The surface this binder covers is built from helices, strands and loops, where tryptophan, phenylalanine and aliphatic side chains lie among glutamates and arginines. It belongs to ribosomal protein S18-alanine N-acetyltransferase from Clostridia.

Target sequence: MKKDDSMTEREERRDTDHYIAQDGSFWGVREAVPADLNDLVTLDDITKPVPWGRDAIAGFIGCVPGVFVLYPSNRAGMTLGGPVGFVIARWLGDECEIMSIGVHPQYRRRGLGRMLMETVRRTTLAHGKTSWILEVREYNTPALSLYKSIGFLEVGKRRDYYIDTGEAAILMRGDTTNGDPQ

The starting design is a 67-residue minibinder: MNVDVEDVARELGLTPEEEEKVRELLRYIDEHPERLPFNGFVPLAAKMLGTDHPRAAALMAAVVRRL

A model of the two together, with the target as the first chain:
Amino acid sequence: MKKDDSMTEREERRDTDHYIAQDGSFWGVREAVPADLNDLVTLDDITKPVPWGRDAIAGFIGCVPGVFVLYPSNRAGMTLGGPVGFVIARWLGDECEIMSIGVHPQYRRRGLGRMLMETVRRTTLAHGKTSWILEVREYNTPALSLYKSIGFLEVGKRRDYYIDTGEAAILMRGDTTNGDPQ
Amino acid sequence: MNVDVEDVARELGLTPEEEEKVRELLRYIDEHPERLPFNGFVPLAAKMLGTDHPRAAALMAAVVRRL
Repeated sequence: MKKDDSMTEREERRDTDHYIAQDGSFWGVREAVPADLNDLVTLDDITKPVPWGRDAIAGFIGCVPGVFVLYPSNRAGMTLGGPVGFVIARWLGDECEIMSIGVHPQYRRRGLGRMLMETVRRTTLAHGKTSWILEVREYNTPALSLYKSIGFLEVGKRRDYYIDTGEAAILMRGDTTNGDPQ
Repeated sequence: MNVDVEDVARELGLTPEEEEKVRELLRYIDEHPERLPFNGFVPLAAKMLGTDHPRAAALMAAVVRRL
């Protein structure tokens, strides 16, 4: 009796955000759990020029905001597969810092990065914080376009920041009250 | 900043030299309160420890979790 109710309730947890992509597919975003770590390490490795690695990622699982994972679901909200995207965030004073975000290359250009960002935006606003910030490589045009479309503005630039390429870091800040696409 | 550096050192397996450099990094952060977000300190940590970004990111993750 209680076992079946427990399984159903876990699949319908309130801390899961549900999204519909432009092509009609369904997606979920939820807080990462320790069981996600291997998938997160894989996603970090394939999405980042300089991966963080297992230890750094593991250190943020269970934090607030912490780590969120994005995965395919159906209309009922049931999980259909493992994570294909992630975002890592932390509080920095009265702001939220987006520390890392990645979407599996085979799933790009479907708005999934925006879904991850929307979950962080809502979480940040729910904690009474109206500002969020990030740093991005100056030549990462897809990420820059995404952030601008959400309402981030460039507020600084650090030359020769990324030691692997010599790229500058573009510092961007946004208002979490402006990121609602609906 | 009140970070238990010995605890960080145990978590990450830091050498005594690395532990001292972490203490130096933390002093630098304290002296520059207008400083950059987390990612801005990862390259500094990598440079000071003489290590790659994954190890530096792990260090900064351990530090941030104790703040």

Every structure and binding outcome here is computed, not measured. Each mutant is compared with the parent, meaning the best design so far.

## Position 58

Binder A58, in helix 4, only grazes target D55 and A56. Would A to I at position 58 make predicted binding better or worse?

Worse. The mutant has no reliable pose, so contacts cannot explain the loss. Isoleucine branches close to the backbone and may fit this helix poorly.

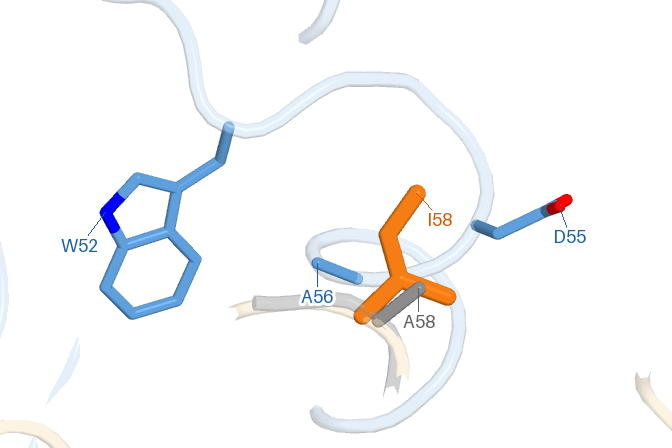
A to I at position 58, overlaid on the parent's pose, with the old side chain gray, the new one orange and target W52, D55 and A56 blue. In every panel, a dashed line is a polar contact in that particular model; some don't hold up in repeat predictions, and the text doesn't count them.

## Position 54

Binder P54, in helix 4, rests against target W52. With P to K at position 54, is the mutant predicted to bind more tightly than the parent?

No, less tightly. Its placement is uncertain, and so is the cause. In this parent, proline's rigidity may help position the helix.

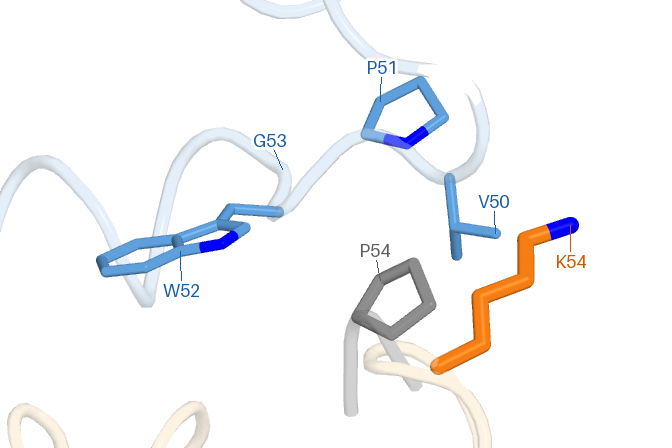
P to K at position 54, beside target V50, P51, W52 and G53.

## Positions 61 and 65

In binder helix 4, A61 lies against target A56 and F60, and R65 against target G59. How does A to Y at position 61, with R to L at position 65, compare with the parent?

It is predicted to bind more weakly, with no dependable pose. Tyrosine may be too large for alanine's space, though either edit could be responsible.

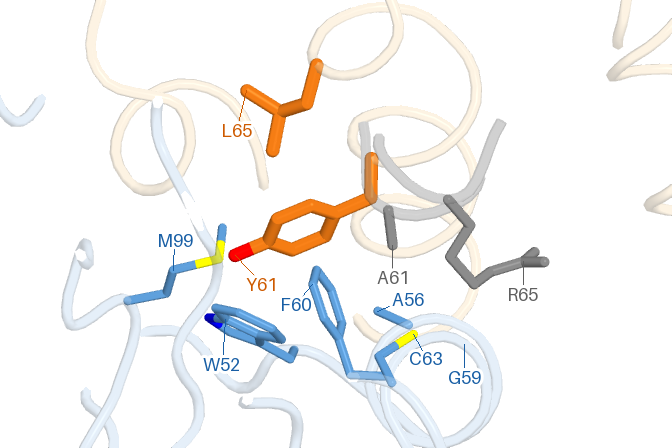
A to Y at position 61 and R to L at position 65, near target A56, G59, F60 and C63.

## Position 57

Binder A57, in helix 4, sits against target W52. Is A to P at position 57 a predicted gain, loss or wash?

A loss. No clear bound arrangement emerges. Proline lacks the backbone hydrogen that helices use for bonding, so it may distort this stretch.

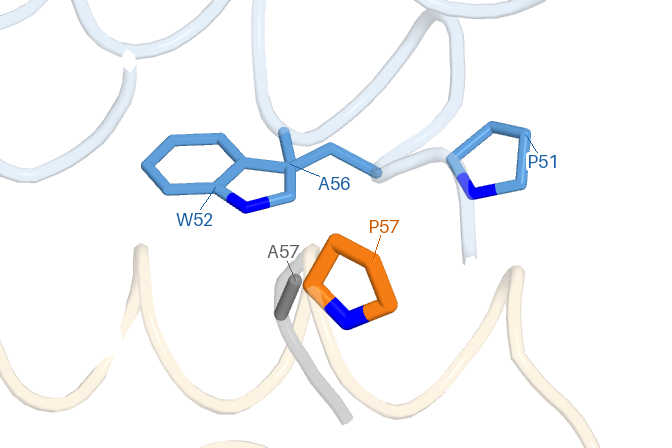
A to P at position 57, overlaid on the parent's pose, near target P51, W52 and A56.

## Position 12

Binder L12, in helix 1, makes no lasting target contact. Would L to M at position 12 help or hurt modelled binding?

Neither, to any clear degree, and the parent stays. M12 also remains off the interface, which probably explains the tolerance. Binder P37 picks up target L171 without evident benefit.

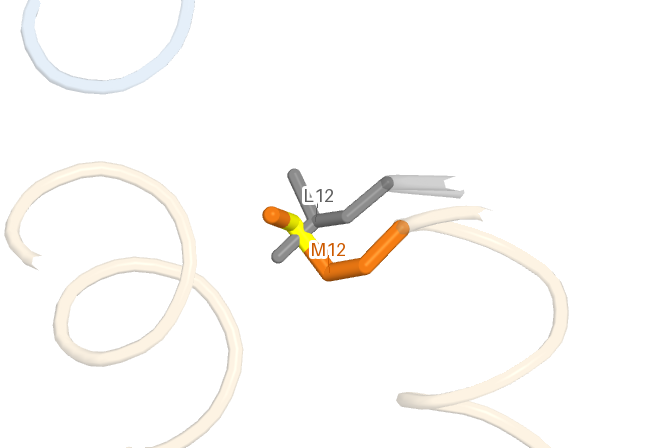
L to M at position 12, with no target residue close enough to draw.

## Positions 37 and 58

Binder loop residue P37 leans on target E97, while binder A58 skims target D55 and A56. Does P to M at position 37, with A to L at position 58, tighten predicted binding?

No, it is about as tight, and neither edit is kept. M37 only brushes target R90 and E97, while L58 settles against D55. A looser contact and a firmer one may cancel.

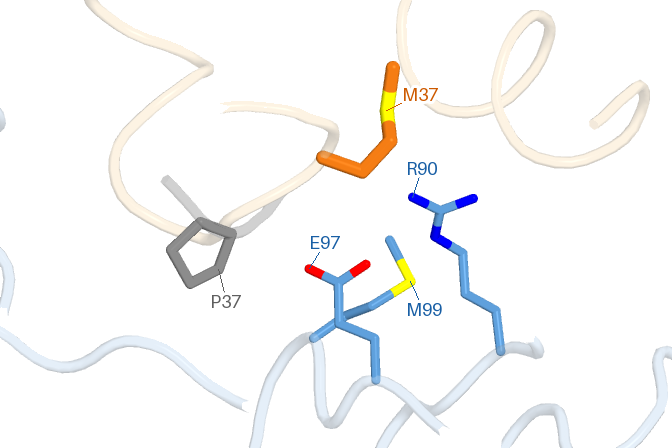
P to M at position 37, with the parent overlaid on the new pose, near target R90, E97 and M99.

## Position 43

Binder P43, in helix 3, just reaches target Y161. How does P to A at position 43 compare with the parent?

It is predicted to bind far more tightly and becomes the parent. A43 has no persistent target contact, but binder F38 now meets target F60. Removing proline may let helix 3 take a more regular shape that seats F38 better.

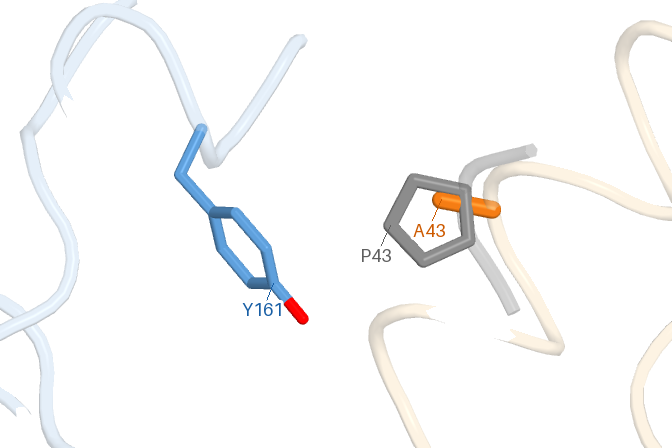
P to A at position 43, near target Y161.

## Position 53

Binder H53, in helix 4, touches target V50 and hydrogen-bonds to the backbone of target P51. Is H to L at position 53 a computed gain, loss or wash?

A loss. L53 still touches V50, but its side chain cannot hydrogen-bond, and binder R65 loses contact with target C63. Hydrophobic contact alone seems not to replace histidine.

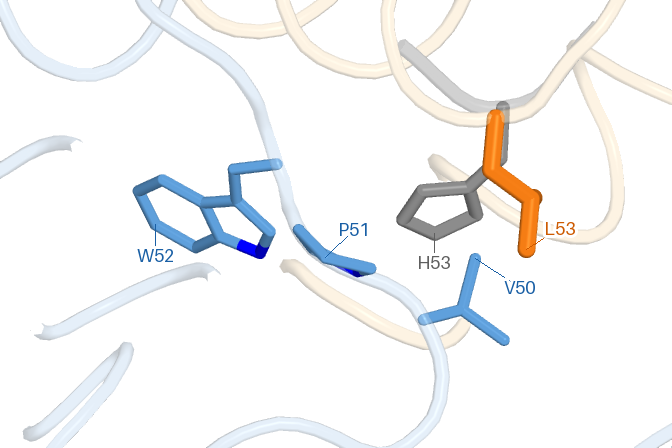
H to L at position 53, beside target V50, P51 and W52.

## Positions 35 and 57

Binder loop residue R35 lies on target L92 and forms a salt bridge with E95, close to the like-charged R173. Binder A57 touches target W52. Would R to A at position 35, with A to K at position 57, improve or worsen predicted binding?

Worsen it greatly, leaving no trustworthy pose. Losing the salt bridge or crowding W52 with lysine could each contribute.

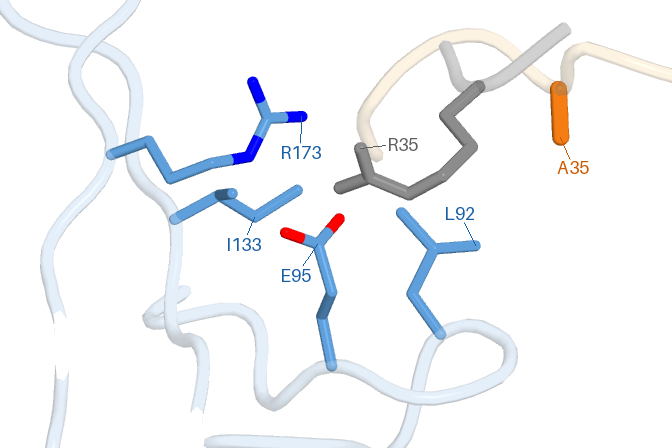
R to A at position 35, near target L92, E95, I133 and R173.

## Position 57 again

Binder A57 offers target W52 just a methyl group. With A to V at position 57, is tighter binding expected?

No, much weaker. V57 still meets W52, and binder P37 gains target I133. However, binder F38 loses target F60, and binder N39 loses its hydrogen bonds to target W52 and the M99 backbone. The extra bulk probably shifts the binder enough to disturb helix 3's contacts.

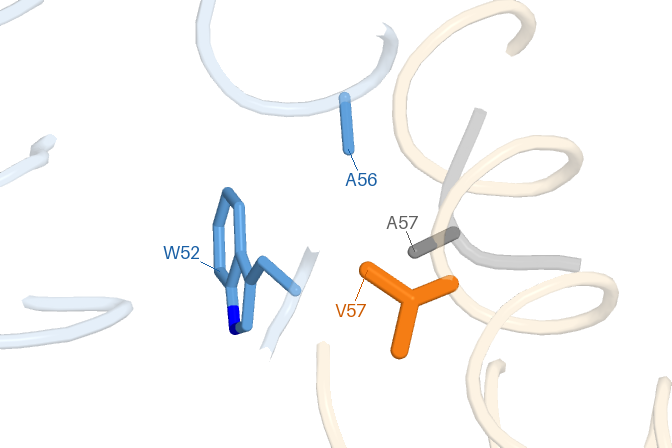
A to V at position 57, beside target W52 and A56.

## Position 53 again

The parent's H53 contacts target V50 and bonds to the P51 backbone. How does binding change with H to A at position 53?

It is predicted to weaken. A53 makes only glancing contact with target V50, P51 and W52. Since leucine also falls short, histidine's combination of shape and polarity probably matters.

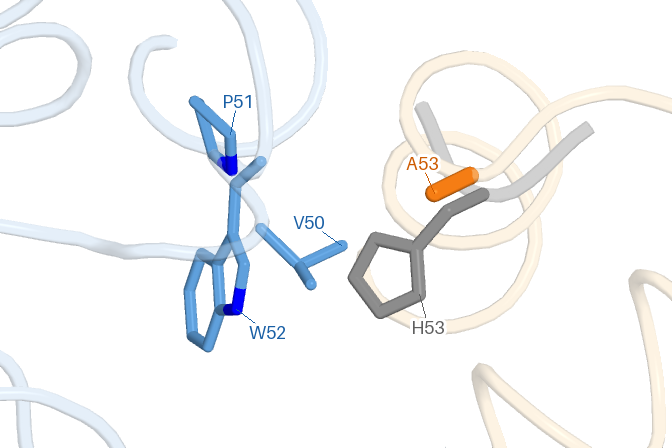
H to A at position 53, beside target V50, P51 and W52.

## Positions 36 and 38

Binder loop residue L36 lightly touches target R90, L92 and R158. Binder F38, in helix 3, nestles among target W52, F60 and M99, and its backbone hydrogen-bonds to E97. Is L to H at position 36, with F to Y at position 38, a predicted gain, loss or wash?

A large loss, and the mutant cannot be placed reliably. Tyrosine's hydroxyl may be unwelcome among those hydrophobic side chains, but its effect cannot be separated from the histidine's.

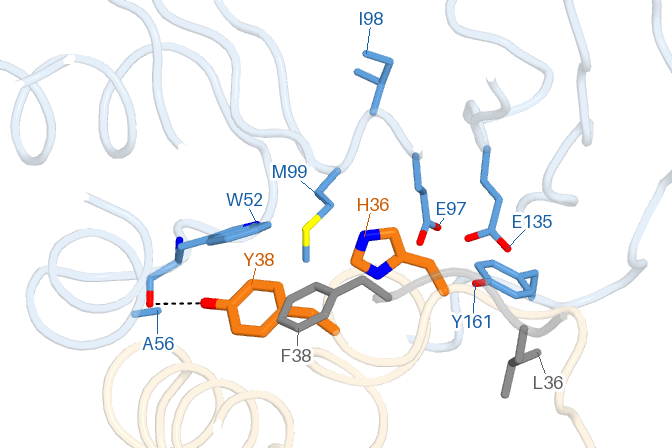
L to H at position 36 and F to Y at position 38, near target W52, E97 and M99.

## Positions 37 and 54

In the current parent, loop residue P37 rests on target E135, and binder P54 only grazes target P51 and W52. Does P to F at position 37, with P to K at position 54, give tighter modelled binding?

Yes, far tighter, and both edits carry forward. F37 spreads across target E97, I133, E135 and L171, while K54 lies along target W52 and G53. The aromatic ring plausibly covers hydrophobic strand surface that proline cannot fill. K54 alone was unfavorable in the starting design, but the parent has since changed, so neither edit can take sole credit.

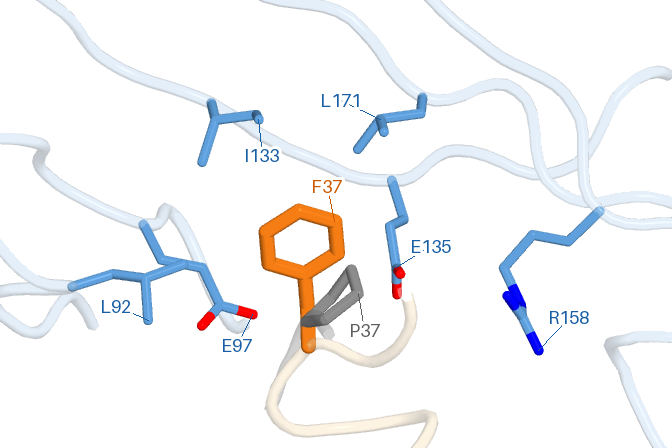
P to F at position 37, among target L92, E97, I133, E135 and L171.

## Positions 32 and 51

Binder loop residues H32 and T51 have no consistent target contact. Would H to R at position 32, with T to I at position 51, make predicted binding better or worse?

Better, and this mutant becomes the parent. Neither new side chain holds on to the target, but binder R35 regains its contact with target L92 and its salt bridge with E95, again near R173. One or both edits may act indirectly, by adjusting loop shape.

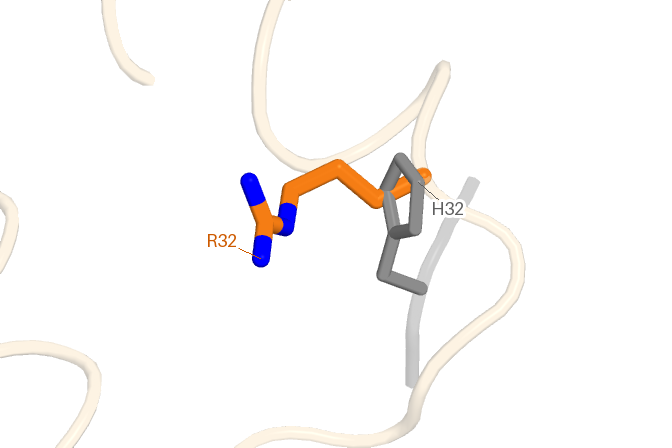
H to R at position 32, with no target residue near enough to show.

## Positions 53 and 61

Binder H53 touches target V50, and binder A61 fits against target A56 and F60. How does H to D at position 53, with A to L at position 61, compare with the parent?

It is predicted to bind far more weakly, with no convincing pose. Aspartate puts a charge beside hydrophobic V50, and leucine may crowd A56 and F60. Either could account for the loss.

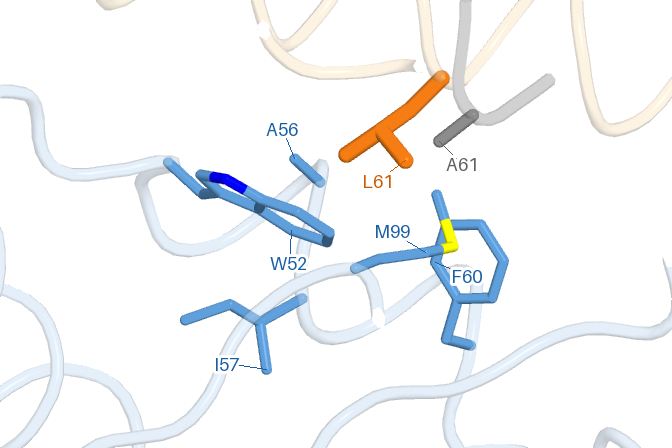
A to L at position 61, near target W52, A56, F60 and M99.

## What the target wants

The best design carries R32, F37, A43, I51 and K54, and is predicted to bind far better than the starting design, with a confidently modelled interface.

Its sequence: MNVDVEDVARELGLTPEEEEKVRELLRYIDERPERLFFNGFVALAAKMLGIDHKRAAALMAAVVRRL

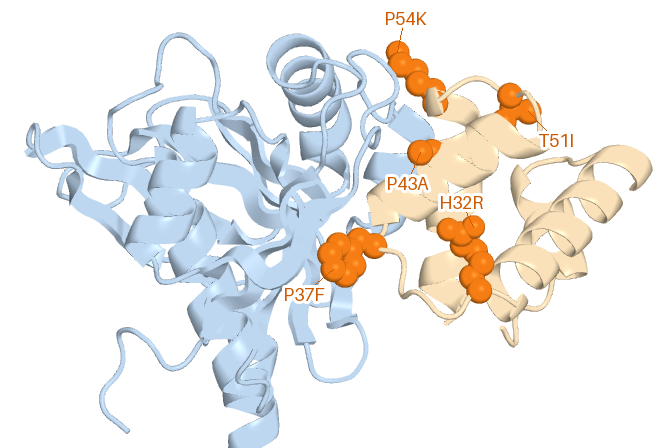
The whole final complex, with the target pale blue, the binder pale orange and the side chains that differ from the start as orange spheres.

The predictions favor two adjacent aromatic residues on the binder. F37 covers the target's strands around L92, I133 and L171, and F38 sits among target W52, F60 and M99. Polar contacts flank them: binder R35 pairs with target E95, binder N39 hydrogen-bonds to target W52 and the M99 backbone, and the backbone of binder G40 bonds to target Y161. Alanine is favored over proline at binder position 43, probably because it supports helix 3.

Along helix 4, the predictions favor histidine at 53 against target V50, alanine at 57 against target W52 and, on the evidence of paired edits only, alanine at 61 against target A56 and F60. Binder V64 and R65 also touch target F60. Binder K54 forms a salt bridge with target D45 in the final model, though its value appears to depend on the rest of the design.

The predictions argue against proline or added bulk at binder position 57, isoleucine at 58 and replacing H53. Less certainly, they disfavor large side chains at 61, tyrosine at 38 and removing R35. Overall, they suggest that the target's strands have room for a large hydrophobic group, while the face helix 4 meets around target W52 and A56 suits small side chains that allow a close approach.